Side-chain swaps in a minibinder against a RelE/StbE family toxin

The target is a RelE/StbE family addiction module toxin: MAYEIIWQPRATNAAVRFLQEDPQGLAAVYEAVDALGEDPRPRGSFAFGSTDIRRLHVGDYRVLYVIEEAVIRIIVTSLGRVPG

The starting design is a minibinder of 94 residues: MEEAKRRIEEIAGGNPPLSREELEAVKQVIISEPSPLEIDQALNFFLENIYGLPDPGVDQFIDRMEQILTKRFGRENPSVEDVGDVFVEVALEL

In silico complex, binder last:
Amino acid sequence: MAYEIIWQPRATNAAVRFLQEDPQGLAAVYEAVDALGEDPRPRGSFAFGSTDIRRLHVGDYRVLYVIEEAVIRIIVTSLGRVPG
Amino acid sequence: MEEAKRRIEEIAGGNPPLSREELEAVKQVIISEPSPLEIDQALNFFLENIYGLPDPGVDQFIDRMEQILTKRFGRENPSVEDVGDVFVEVALEL
Repeated sequence: MAYEIIWQPRATNAAVRFLQEDPQGLAAVYEAVDALGEDPRPRGSFAFGSTDIRRLHVGDYRVLYVIEEAVIRIIVTSLGRVPG
Repeated sequence: MEEAKRRIEEIAGGNPPLSREELEAVKQVIISEPSPLEIDQALNFFLENIYGLPDPGVDQFIDRMEQILTKRFGRENPSVEDVGDVFVEVALEL
């Protein structure tokens, strides 16, 4: 059963800004986030005090997300880019 | 959530930087939220509205926390209290 993925406005707004600068990097981000629907805790993610608050690394991008197990939902709360 | 925001504003009182005592109190409000989503929302409220960090600043704060947590715990899952302690440490760097 695949998790529903919801992007909060803050994450969507960041994605729009990054898409203009780095369309290929953002394509990788979208692909990795979509994969969370089938595998919400991939090896490349880091748990922040709860296995349900996690940060995914995609190239230079970092995706912060929350897993809502009871409703089988993932909330993408933040998208950032860190220097290399 | 609205109660957590009001409590955070009450603790912060003035402008940053906050004392360690004030940061410990904010930590307790944040980690006491009933769900992971509410914990995240309270943290973002604090960083954005109390410390006034723009999105890149919030991202850098979280990245610094991850660096410290990874060094201390490796692949182990730190407790919410451990993450809260690192939050205080990073906030004191600001």

The site is a face of the target's sheet and a neighbouring helix. It mixes nonpolar side chains, including Phe46, Phe48, Ile53 and Leu64, with basic ones, including Arg10, Arg17, Arg55 and Arg62. The binder covers it mainly with its third and fourth helices. All structures here are computed, as is every verdict on whether a swap helps, harms or leaves binding alone; nothing is measured. Each variant is compared with the current lead, initially the starting design.

The first variant changes glutamate 66 to lysine, in the binder's fourth helix. The glutamate lies against the target's Phe46, Phe48 and His57, with a salt bridge to Arg55 and a hydrogen bond to His57. The swap is predicted to be strongly deleterious, and no reliable bound arrangement emerges. Reversing the charge probably turns attraction to Arg55 into repulsion.

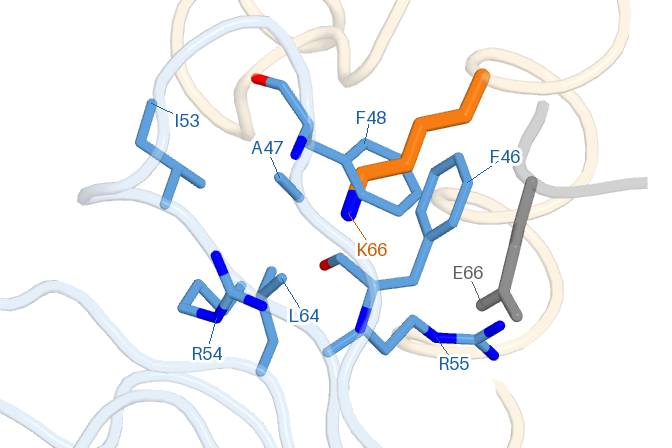
Glutamate 66 to lysine, overlaid on the earlier pose, with the old side chain gray, the new one orange and target residues, including Phe46, Phe48 and Arg55, blue. Throughout, dashed lines are the polar contacts of just the one model drawn; the text counts only contacts that most of the models share.

In the third helix, the next swap is aspartate 40 to histidine. The aspartate touches and hydrogen-bonds to the target's Thr77. This variant ranks about the same, so the lead stands. Histidine keeps both interactions and reaches the target's Leu64, while the binder's Asn44 loses its hydrogen bond to the target's Arg10. Gain and loss may cancel.

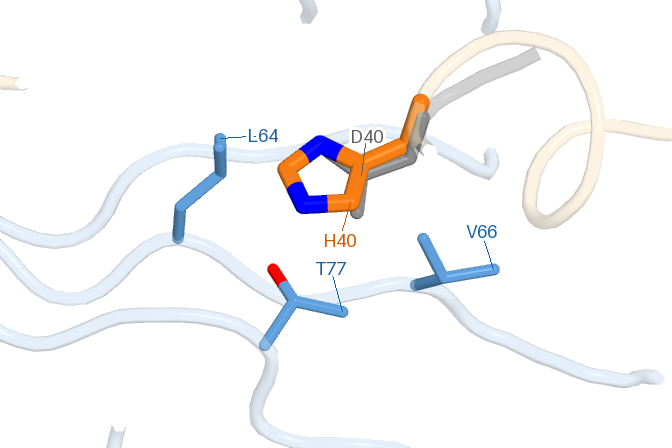
Aspartate 40 to histidine, with the target's Leu64, Val66 and Thr77.

Valine 80 to alanine trims a fifth-helix residue that only grazes the target's Gly49. The prediction is neutral, and valine stays. Alanine grazes Gly49 too, suggesting that the extra methyl groups contribute little in this pose.

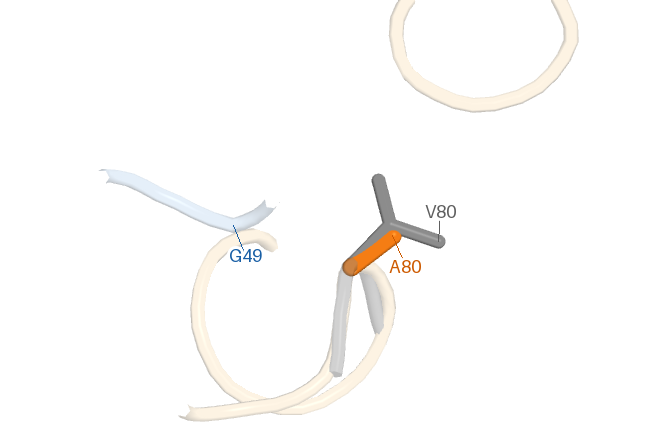
Valine 80 to alanine, beside the target's Gly49.

Glutamate 66 to tyrosine puts a ring in place of the acid that pairs with the target's Arg55 and lies against Phe46, Phe48 and His57. It ranks far worse, with no dependable model of the complex. Aromatic neighbours apparently cannot compensate for the missing charge and added bulk.

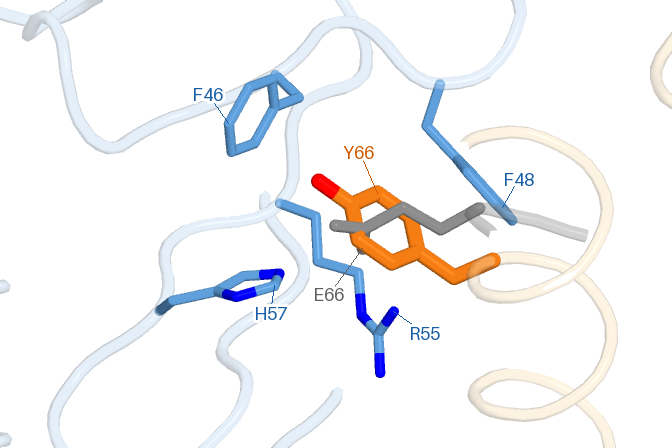
Glutamate 66 to tyrosine, with the target's Phe46, Phe48, Arg55 and His57.

One turn earlier in the fourth helix comes aspartate 63 to asparagine. The aspartate forms a salt bridge with the target's Arg55 and also touches Val82. This swap is predicted to be deleterious. Asparagine retains only Val82; elsewhere, the binder's Glu66 and Val83 come away from the target's Phe48, and its Asn44 from the target's Arg10. Since the amide is about the size of the acid, the likely cause is the loss of a salt bridge that steadies this particular pose.

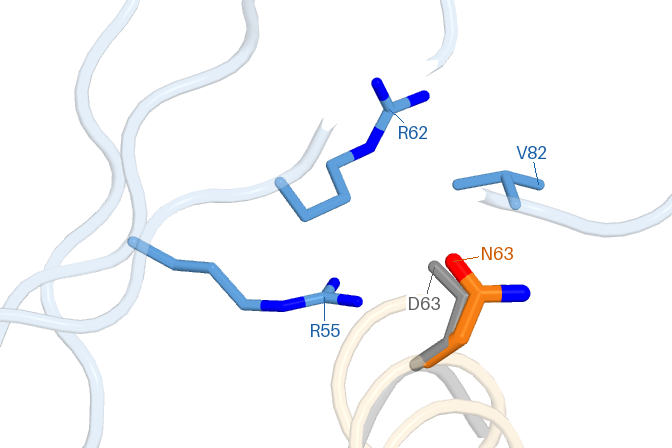
Aspartate 63 to asparagine, with the target's Arg55, Arg62 and Val82.

Glutamate 66 to phenylalanine offers a wholly nonpolar ring where the acid meets the target's two phenylalanines, Arg55 and His57. The variant ranks far below the lead and cannot be placed on the target with confidence. Phenylalanine can supply neither the salt bridge nor the hydrogen bond, which plausibly explains why it fares like tyrosine.

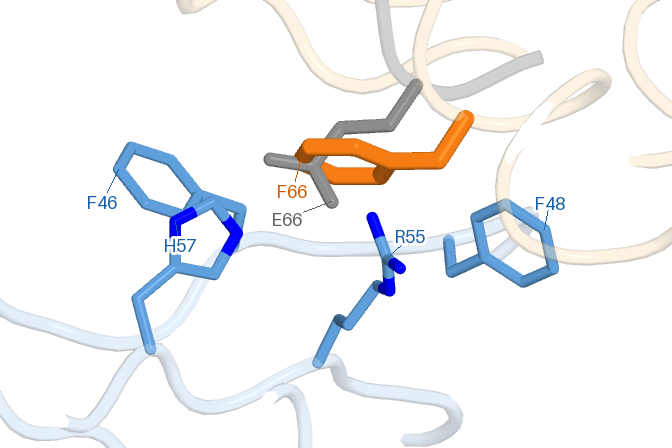
Glutamate 66 to phenylalanine, with the target's Phe46, Phe48, Arg55 and His57.

Near the start of the fourth helix, aspartate 55 to tyrosine replaces a residue with salt bridges to the target's Arg10 and Arg17. It ranks worse. The tyrosine merely brushes the target's Arg17 and Phe18, so it seems to give up the hold on Arg10 for little in return.

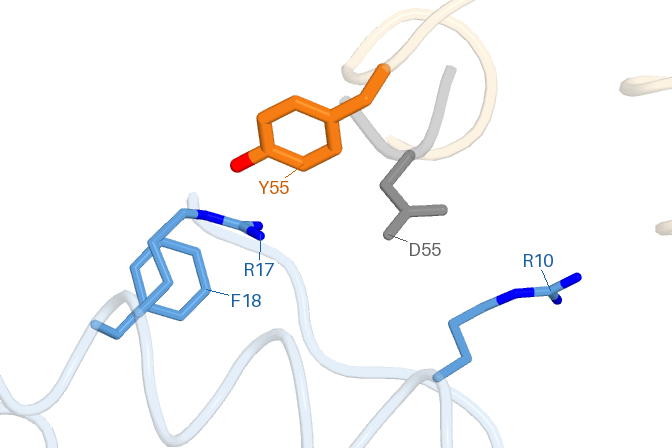
Aspartate 55 to tyrosine, with the target's Arg10, Arg17 and Phe18.

Leucine 69 to lysine alters a fourth-helix residue that rests on the target's Phe46 and Phe48. The change is predicted to be deleterious, and the binder's placement becomes uncertain. A charged amine is probably a poor substitute here, because it is costly to withdraw from water.

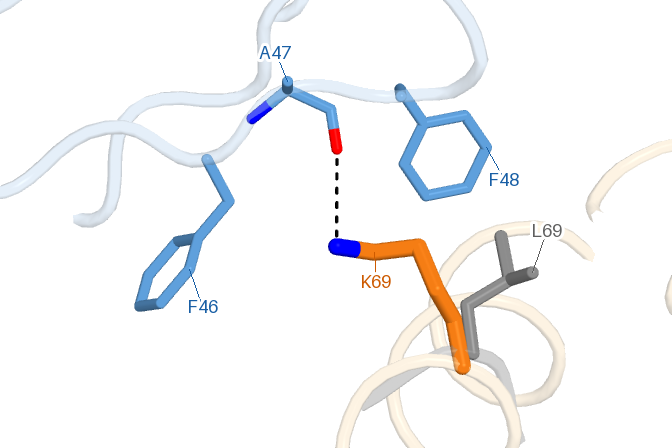
Leucine 69 to lysine, with the target's Phe46, Ala47 and Phe48.

Leucine 69 to valine puts a smaller nonpolar residue beside the same two rings. This also ranks worse. Valine makes no lasting contact with the target, and the binder's Asp55 loses its salt bridge to the target's Arg10. The position appears to need reach as well as hydrophobic character.

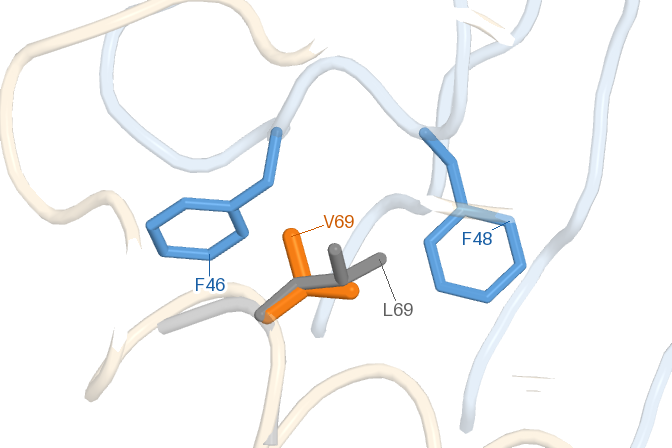
Leucine 69 to valine, with the target's Phe46 and Phe48.

Next door, threonine 70 to tryptophan enlarges a residue in marginal contact with the target's Phe46. The swap is predicted to be deleterious, leaving no trustworthy pose. The indole may be too large, though there are no contacts to confirm this.

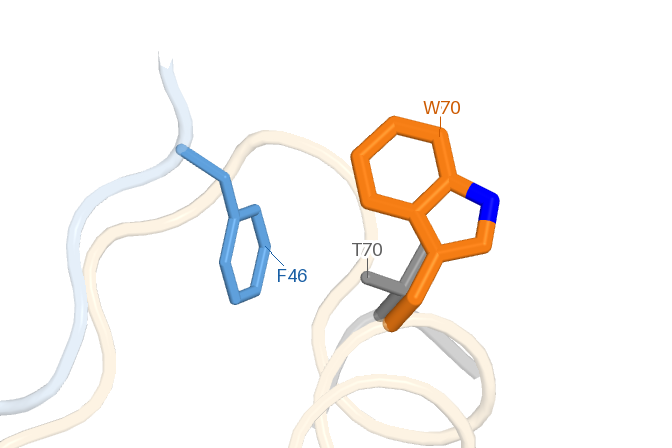
Threonine 70 to tryptophan, beside the target's Phe46.

Serine 79 to histidine falls in a binder loop, where serine skims the target's Gly49. The ranking is essentially unchanged, and the starting design remains the current lead. Histidine is just as peripheral. The binder's Asp59 gains a backbone hydrogen bond with the target's Arg55, to no evident advantage.

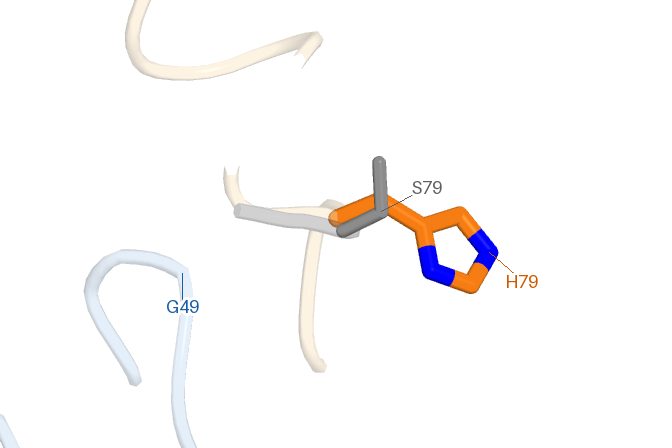
Serine 79 to histidine, beside the target's Gly49.

Glutamate 66 to aspartate shortens by one methylene the acid that contacts the target's Phe46, Phe48, Arg55 and His57. It ranks far better and becomes the current lead. Aspartate leaves the phenylalanines, keeps its bonds to Arg55 and His57, and adds a salt bridge to the target's Arg62. The interface shifts with it: the binder's Ile62 moves from the target's Phe48 to Leu64, and the target's Arg10 gains close contact with the binder's Asp55 and Asp59 while losing salt bridges to Glu48 and Asp55. The shorter acid probably fits between two arginines, a setting that would also disfavor lysine and the aromatic rings.

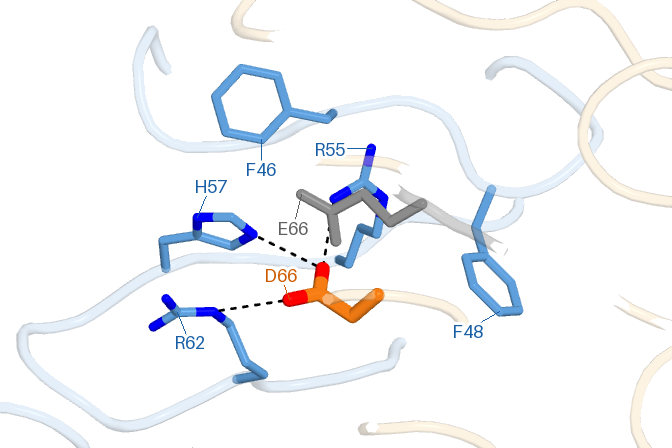
Glutamate 66 to aspartate, with the target's Phe46, Phe48, Arg55, His57 and Arg62.

Valine 80 to alanine is now made in this lead, where the valine sits against the target's Gly49. It is predicted to be beneficial and is carried forward. Alanine touches Gly49 only lightly, and the binder's Leu69 loses a contact with the target's Arg55. A smaller residue may ease a close approach to the target's loop. The same swap is neutral in the starting design, so its value depends on the surrounding sequence.

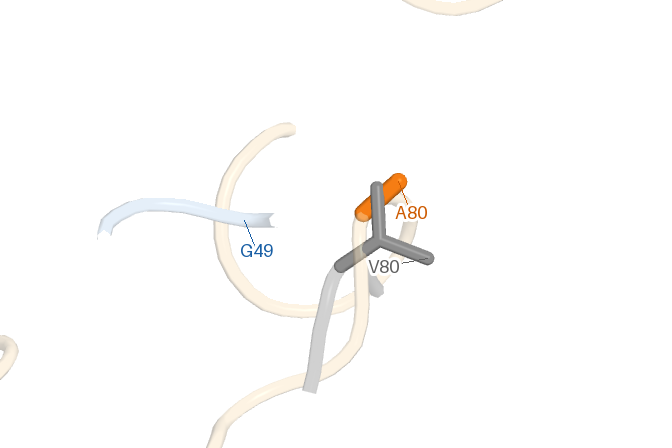
Valine 80 to alanine in the Asp66 design, beside the target's Gly49.

Aspartate 55 to glutamate lengthens a side chain that now simply leans on the target's Arg10. The variant ranks better and takes over as the current lead. Glutamate keeps that contact and hydrogen-bonds to the target's Asn13. The target's Arg17 also gains a contact with the binder's Pro56 and a salt bridge with its Asp59. The extra reach likely helps seat this end of the fourth helix.

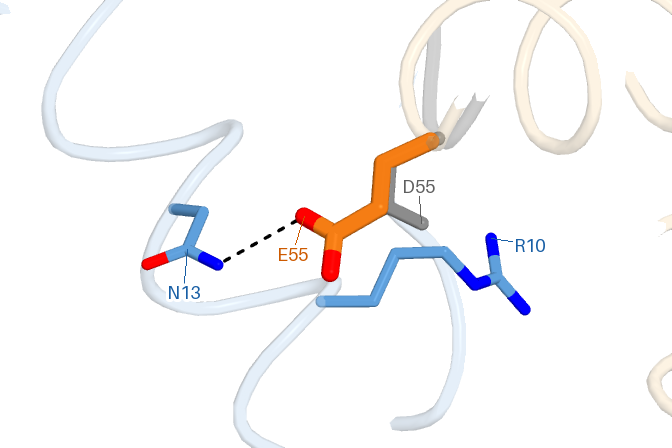
Aspartate 55 to glutamate, with the target's Arg10 and Asn13.

A turn along is aspartate 59 to tyrosine. The aspartate makes salt bridges with the target's Arg10 and Arg17 and a hydrogen bond with Ser78. The predicted effect is strongly deleterious. Tyrosine instead lies on the target's Leu79 and Gly80, hydrogen-bonding to the Leu79 backbone. Some contacts appear elsewhere, but the binder's Asp40 and Glu55 lose their hydrogen bonds to the target's Thr77 and Asn13, respectively. The new contacts seem a poor exchange for an acid that serves two arginines.

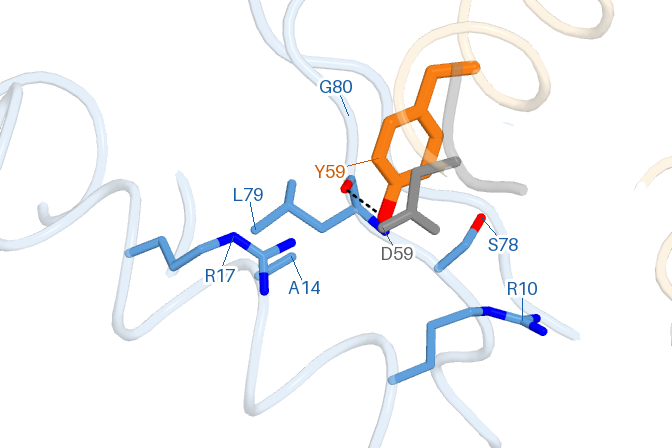
Aspartate 59 to tyrosine, with the target's Arg10, Arg17, Ser78, Leu79 and Gly80.

Glutamate 55 to histidine exchanges the acid touching the target's Arg10 and Asn13 for a polar ring. The swap is predicted to be neutral, and glutamate is retained. Histidine stays against Arg10 without the Asn13 bond, and the binder's Pro56 parts from the target's Arg17. Contact with Arg10, which tyrosine at this position lacks, may matter more than negative charge.

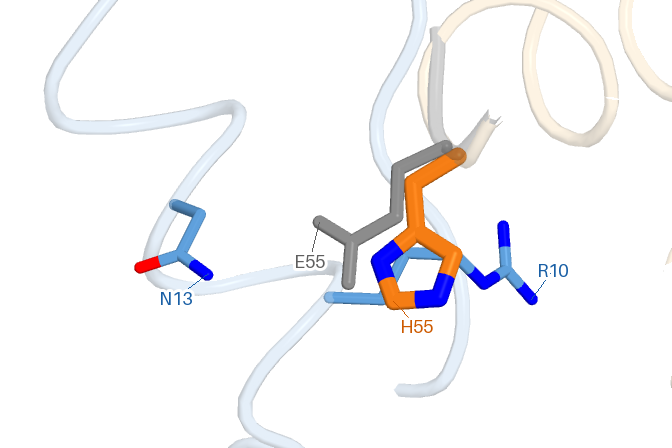
Glutamate 55 to histidine, with the target's Arg10 and Asn13.

Leucine 69 to lysine returns in the current lead, where the leucine lies against the target's Phe48 and Arg55. It ranks far worse, and no convincing complex results. Lysine presumably spoils the nonpolar contact and brings a positive charge close to the arginine.

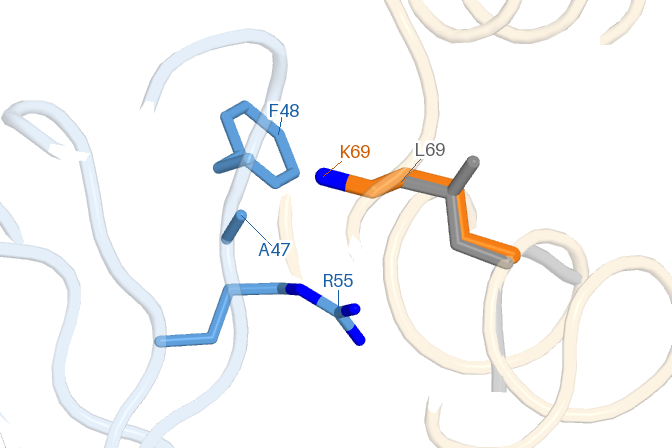
Leucine 69 to lysine, overlaid on the earlier pose, with the target's Ala47, Phe48 and Arg55.

Aspartate 63 to valine replaces a residue that now touches the target's Gly80 and Val82 and hydrogen-bonds to the backbone of Arg81. This swap is predicted to be beneficial and is kept. Valine nestles against all three and the target's Arg62. The binder's Glu48 regains its salt bridge to the target's Arg10, and its Asp59 reaches the target's Leu79. Unlike in the starting design, where asparagine ranks worse, Asp63 here has no salt bridge to lose, so nonpolar packing is probably the better use of the position.

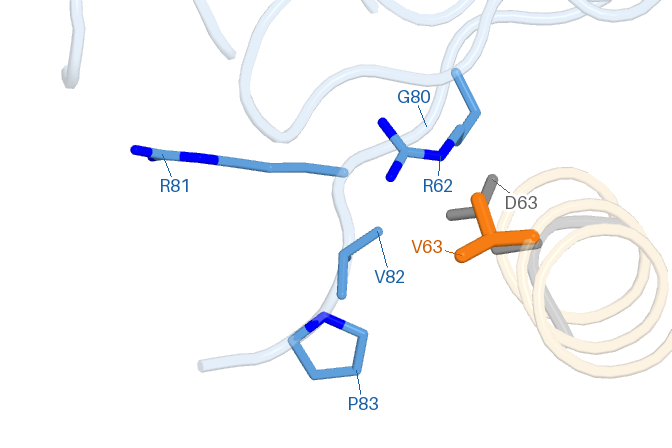
Aspartate 63 to valine, with the target's Arg62, Gly80, Arg81, Val82 and Pro83.

The best design overall carries Glu55, Val63, Asp66 and Ala80. It ranks far better than the start, and its interface is predicted with confidence.

Its sequence is: MEEAKRRIEEIAGGNPPLSREELEAVKQVIISEPSPLEIDQALNFFLENIYGLPEPGVDQFIVRMDQILTKRFGRENPSAEDVGDVFVEVALEL

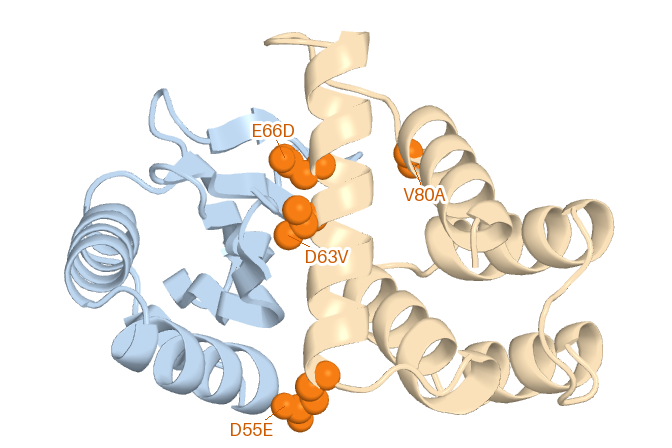
The final complex, with the target pale blue, the binder pale orange and the side chains that differ from the start as orange spheres.

Against this target, the predictions favor a fourth helix that presents short acids to pairs of arginines: Asp66 to the target's Arg55 and Arg62, with a hydrogen bond to His57, and Asp59 to the target's Arg10 and Arg17. They favor leucine at binder position 69, long enough to reach the target's Phe48, and glutamate or histidine at 55, against the target's Arg10. With Asp66 in place, they prefer a small alanine at 80 beside the target's Gly49 and, in the resulting lead, valine at 63 along the target's Gly80 to Val82. Binder positions 40 and 79 accept histidine without gain. The predictions argue against lysine at 66 or 69, a shortened side chain at 69, and the large aromatic residues tried at 55, 59, 66 and 70.